Researcher: How does a nanobody hold a patch of strands and loops where greasy side chains lie among acidic and basic ones? It has to cover the nonpolar surface without stranding charged groups away from water. The target is ribonuclease P protein component 2 from a Candidatus Woesearchaeota archaeon.

Target sequence: MKLLPSLKEKKRYITFEVLADEKISQNEAYNAVELNSKRYLGSLGMAKAGFLPMNIWKNNRGIIKVSNKEIDNMKASLPLIKNINNKNVIVRSLTVSGLLNKAKSYI

Starting nanobody: EVQLVESGGGLVQPGGSLRLSCVGSGRDVNILARGWYRQAPGQEPEFLARIRLFTPAKYADSVKGRFTISRDLAKSTVYLQMDYLKPEDTAVYYCNAKDYITGEDAWGQGTQVTVSS

Modeller: All structures and outcomes here are computed predictions, with no binding measured. Numbering runs sequentially along each chain, without an antibody scheme. Initially, the binder's CDR2 loop, R52 to T55, gathers around target D21, while CDR1 reaches target L19, N60 and R61. Each variant is compared with the parent sequence, the best design so far.

Researcher: What does I to E at binder position 101, in CDR3, do?

Modeller: It gives a predicted gain. Isoleucine only grazes target K23, whereas glutamate rests against it, and the opposite charges probably help. E101 joins the parent sequence.

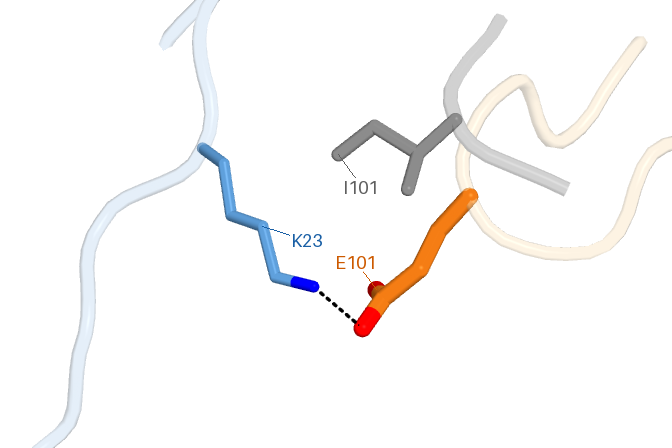
I to E at position 101 beside target K23, with the old side chain gray, the new one orange and target residues blue. Throughout, dashed lines are the polar contacts of just the one model drawn; a bond that most other predictions lack is treated as absent in the text.

Researcher: And F to S at position 54?

Modeller: A large predicted loss. The phenylalanine lies against target D21, N88, V89 and I90, and its backbone hydrogen-bonds to D21. With serine there is no reliable pose, which suggests the ring anchors the loop.

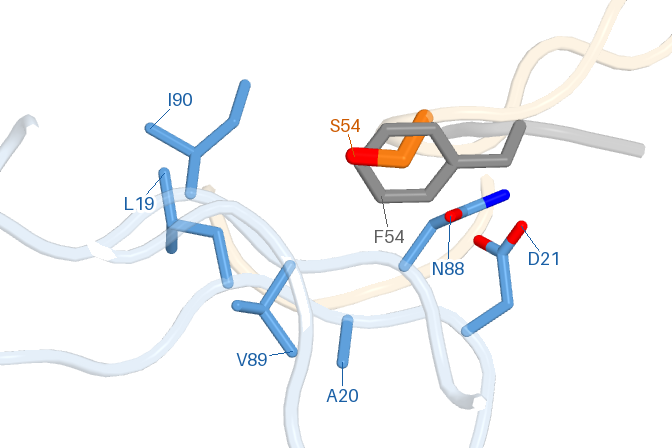
F to S at position 54, with target D21, N88, V89 and I90.

Researcher: What about I to V at position 31?

Modeller: The prediction is essentially level, so isoleucine stays. Valine keeps the contact with target L19 and gives up N60, which apparently contributes little.

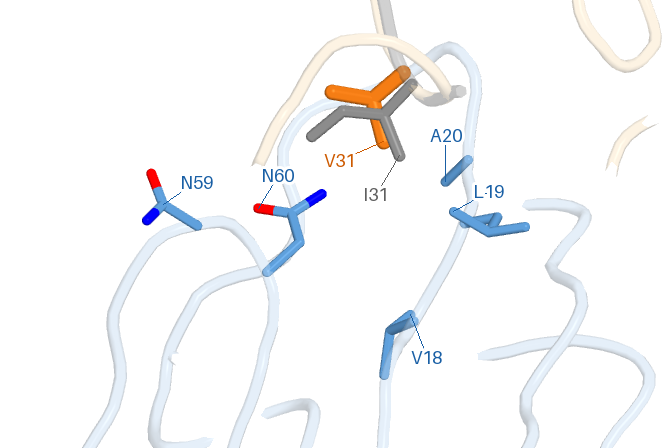
I to V at position 31, with target L19 and N60.

Researcher: L to K at position 53?

Modeller: That comes out far behind in the prediction. Leucine covers target L19 and A20 and makes a backbone hydrogen bond to D21. Lysine yields no trustworthy pose, plausibly because a charge suits that nonpolar spot poorly.

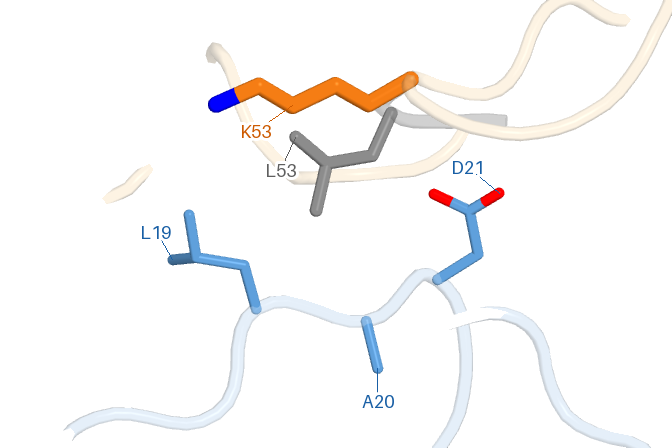
L to K at position 53, with target L19, A20 and D21.

Researcher: How does T to V at position 55 fare?

Modeller: About even in the prediction, and threonine remains. It hydrogen-bonds to target D21 through both backbone and hydroxyl. Valine keeps only the backbone bond, so the hydroxyl seems dispensable.

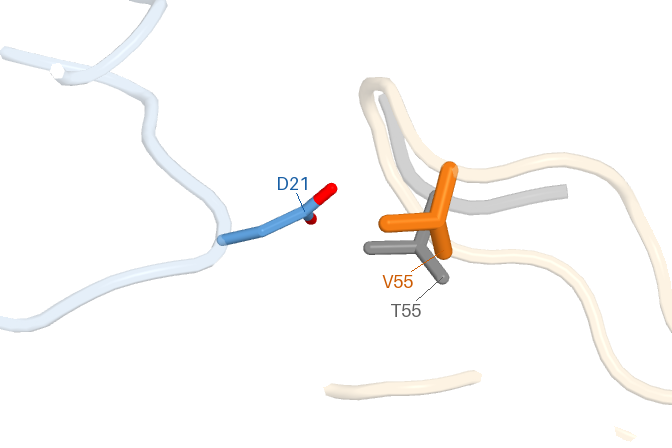
T to V at position 55, beside target D21.

Researcher: And T to Y at position 55?

Modeller: Tyrosine comes out behind in the prediction. It leans on target D21, as binder L53 now does, but loses the hydrogen bonding that threonine supplies. The bulky ring may push the backbone out of register.

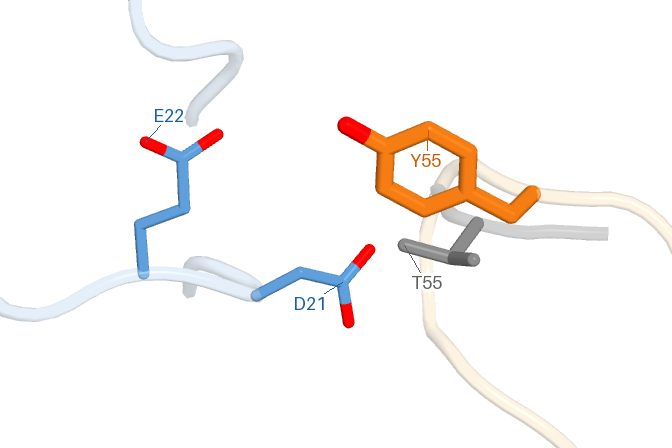
T to Y at position 55, with target D21 and E22.

Researcher: Suppose I to L at position 31 accompanies L to F at position 53?

Modeller: The pair brings a predicted loss. L31 adds target N59 to its neighbours, and F53 keeps leucine's contacts. Binder R27 moves away from target Y106 and the like-charged R61. These shifts do not clearly explain the result or single out either mutation.

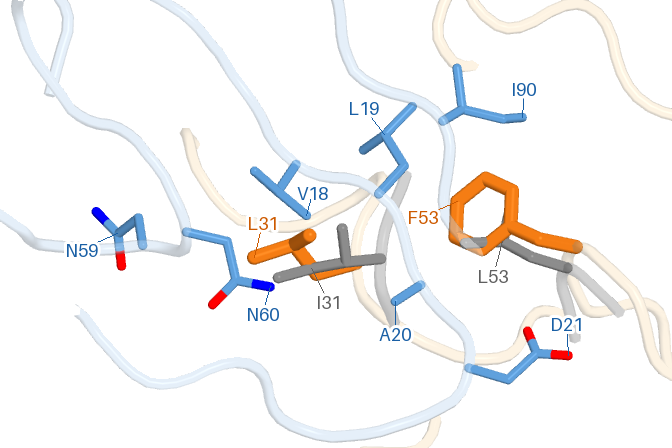
I to L at position 31 and L to F at position 53, with target L19, A20, N59 and N60.

Researcher: F to I at position 54, with T to K at position 55?

Modeller: The predicted loss is large, and no dependable pose emerges. Losing the ring over target N88, V89 and I90 could account for it, but lysine's share cannot be separated.

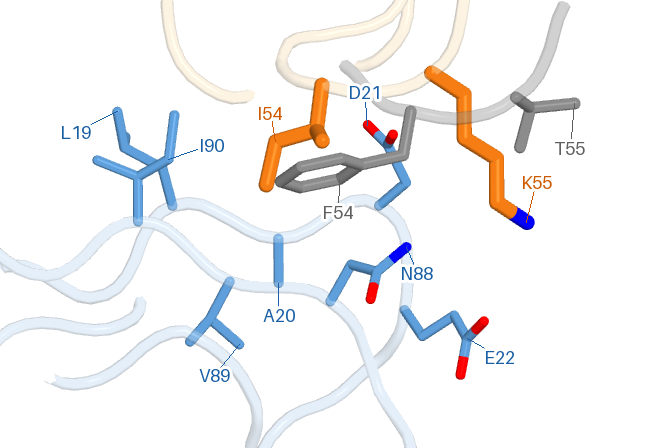
F to I at position 54 and T to K at position 55, with target D21, N88, V89 and I90.

Researcher: What happens with T to S at position 55?

Modeller: No appreciable predicted change, so the parent sequence stands. Like valine, serine retains just the backbone bond to target D21. A small residue that preserves this bond appears sufficient.

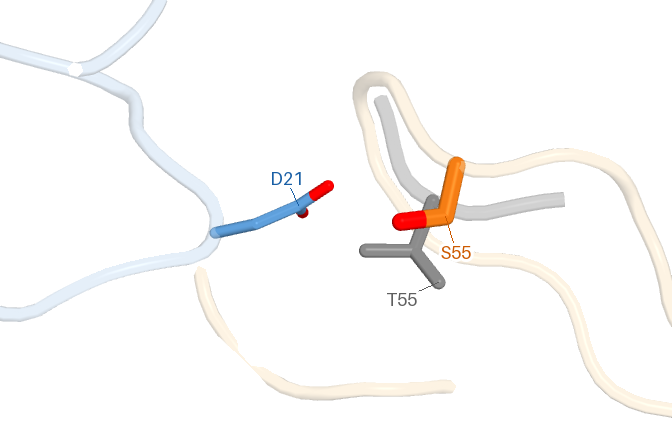
T to S at position 55, beside target D21.

Researcher: In CDR1, what about R to I at position 27 with D to S at position 28?

Modeller: This variant comes out ahead in the prediction. The arginine hydrogen-bonds to the target backbone at S105, Y106 and I107, but puts its positive charge near target R61. Isoleucine gives up those bonds and the Y106 contact, while still touching N59, R61 and I107 and keeping the backbone bond to R61. Position 28 only brushes target N59 either way. Relief of repulsion is a plausible cause, though neither mutation is isolated. Both carry forward.

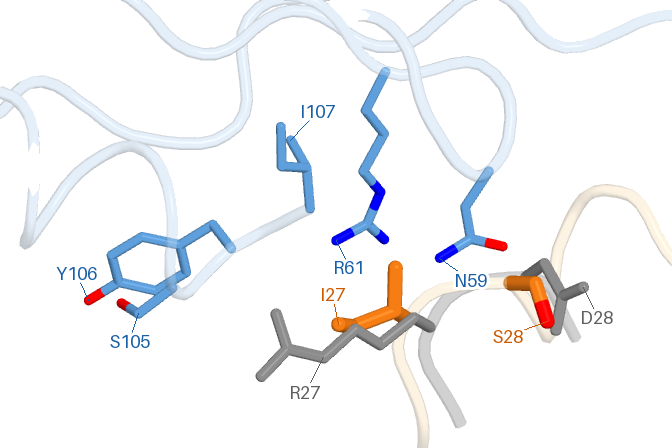
R to I at position 27 and D to S at position 28, with target N59, R61, Y106 and I107.

Researcher: N to D at position 30, together with I to N at position 31?

Modeller: Together they yield a predicted gain. N30 hardly reaches target L19 and R92, whereas aspartate forms a salt bridge with R92. N31 stays against L19, lets go of N60, and hydrogen-bonds to the target backbone at V18 and A20. An amide suits such exposed backbone groups, which isoleucine's side chain cannot bond to. The new pairings seem to outweigh binder I27 losing its backbone bond to R61. Both mutations enter the parent sequence.

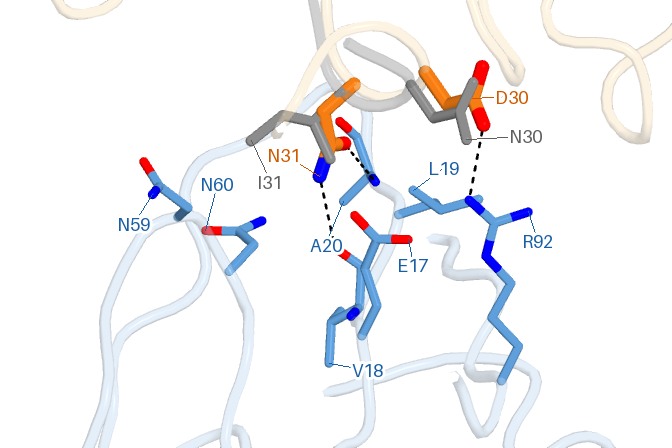
N to D at position 30 and I to N at position 31, with target V18, L19, A20 and R92.

Researcher: I to V at position 27, plus F to L at position 54?

Modeller: They fall far behind in the prediction. V27 keeps target N59 and picks up R61. L54 retains N88, V89 and the backbone bond, but no longer lies against D21 or I90, although binder L53 now reaches I90. I suspect the missing ring, without being able to exclude valine.

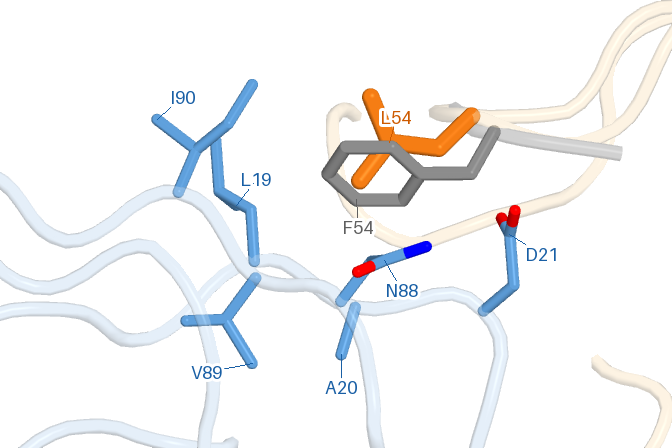
F to L at position 54, with target D21, N88, V89 and I90.

Researcher: And F to R at position 54 alone?

Modeller: It produces a large predicted loss. The backbone bond to target D21 survives, but arginine packs only against N88. Binder L53 again reaches I90, which apparently cannot replace the ring's broad nonpolar cover.

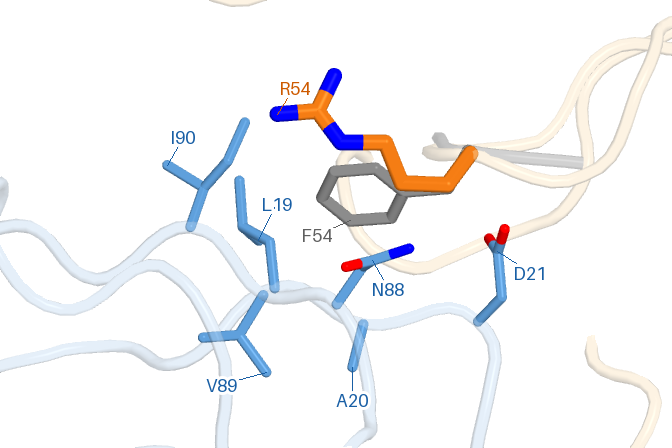
F to R at position 54, with target D21, N88, V89 and I90.

Researcher: D to G at position 30, with L to Q at position 53?

Modeller: The prediction puts this variant far behind. Glycine forfeits the salt bridge to target R92, and glutamine keeps L19 and the backbone bond but loses A20. Binder S28 settles against target N59, while the parent sequence's salt bridge between E101 and target K23 disappears. Either mutation could be responsible.

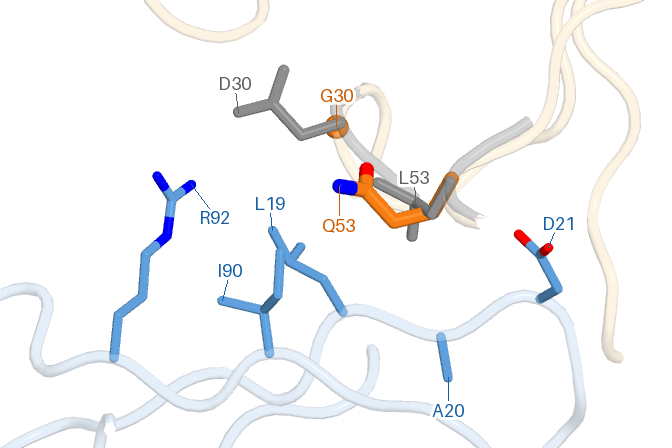
D to G at position 30 and L to Q at position 53, with target L19, A20 and R92.

Researcher: What if L to T at position 53 accompanies F to R at position 54?

Modeller: That is a predicted loss, though milder than with arginine alone. The pose shifts: T53 trades target L19 for V89 and I90 and gains a side-chain bond to D21. R54 touches N88 and I90 and bonds to the V89 backbone, but sits near the positive K82. Binder S28, N31 and T55 find new contacts, while R52 loses its hold on D21, salt bridge included. The rearrangement seems to compensate only partly.

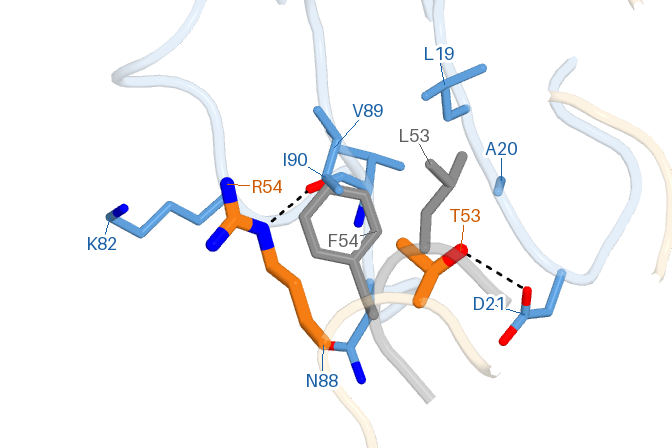
L to T at position 53 and F to R at position 54, with the old binder laid onto the new pose beside target D21, K82, V89 and I90.

Researcher: D to Y at position 30?

Modeller: A large loss is predicted. Tyrosine lies against target L19 instead of pairing with R92, and binder framework residue L73 loses its own L19 contact. This argues for the salt bridge, although crowding may also contribute.

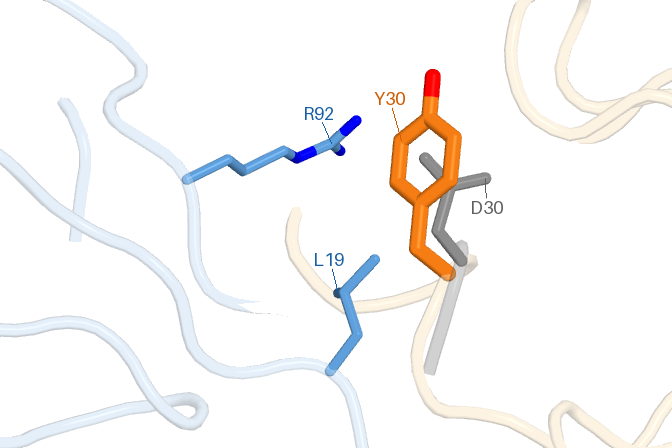
D to Y at position 30, with target L19 and R92.

Researcher: F to Q at position 54, with T to K at position 55?

Modeller: It comes out far behind in the prediction. Both residues keep their backbone bonds to target D21, and K55 rests against it in place of the hydroxyl bond. Q54 packs only on N88, so uncovering V89 and I90 is a likely cause, though lysine may contribute.

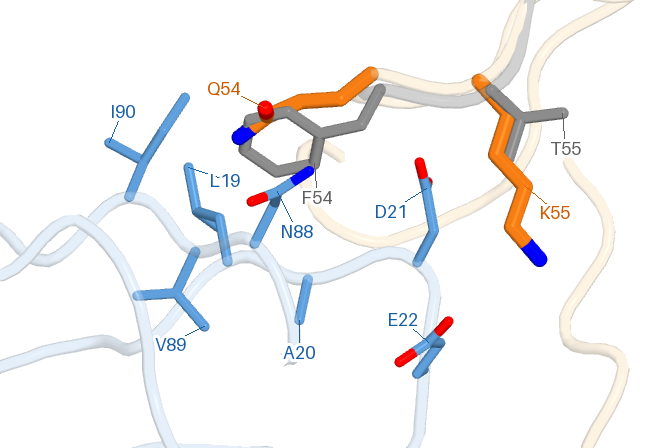
F to Q at position 54 and T to K at position 55, with target D21, N88, V89 and I90.

Researcher: Which design is best overall?

Modeller: The one carrying I27, S28, D30, N31 and E101. It comes out far ahead of the start in the prediction, with a confidently modelled interface.

Final nanobody: EVQLVESGGGLVQPGGSLRLSCVGSGISVDNLARGWYRQAPGQEPEFLARIRLFTPAKYADSVKGRFTISRDLAKSTVYLQMDYLKPEDTAVYYCNAKDYETGEDAWGQGTQVTVSS

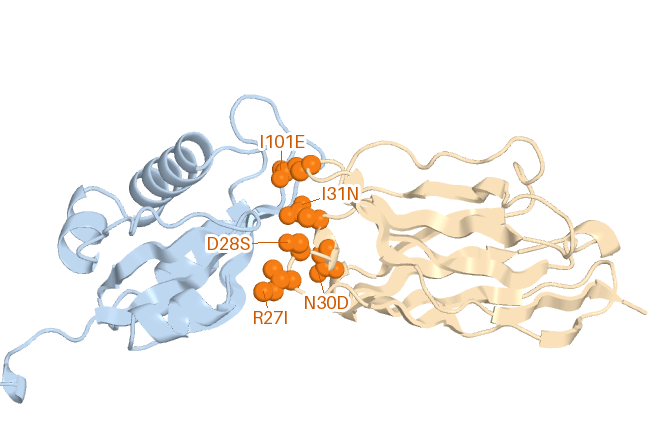
The final complex, with the target pale blue, the binder pale orange and side chains differing from the start as orange spheres.

Researcher: What does this target want from a binder?

Modeller: The predictions favor a CDR2 that surrounds target D21 with hydrogen bonds and a salt bridge from R52. They favor phenylalanine at binder position 54 over target N88, V89 and I90, leucine at 53 against L19 and A20, and a small residue at 55. Around that core, they prefer acids at 30 and 101, facing target R92 and K23. Asparagine at 31, bonding to the target backbone, and an uncharged residue at 27 also fare well, though each is seen improving the design only alongside another mutation. They argue against replacing the ring at 54, lysine at 53, tyrosine at 30 or 55, and probably positive charge near target R61.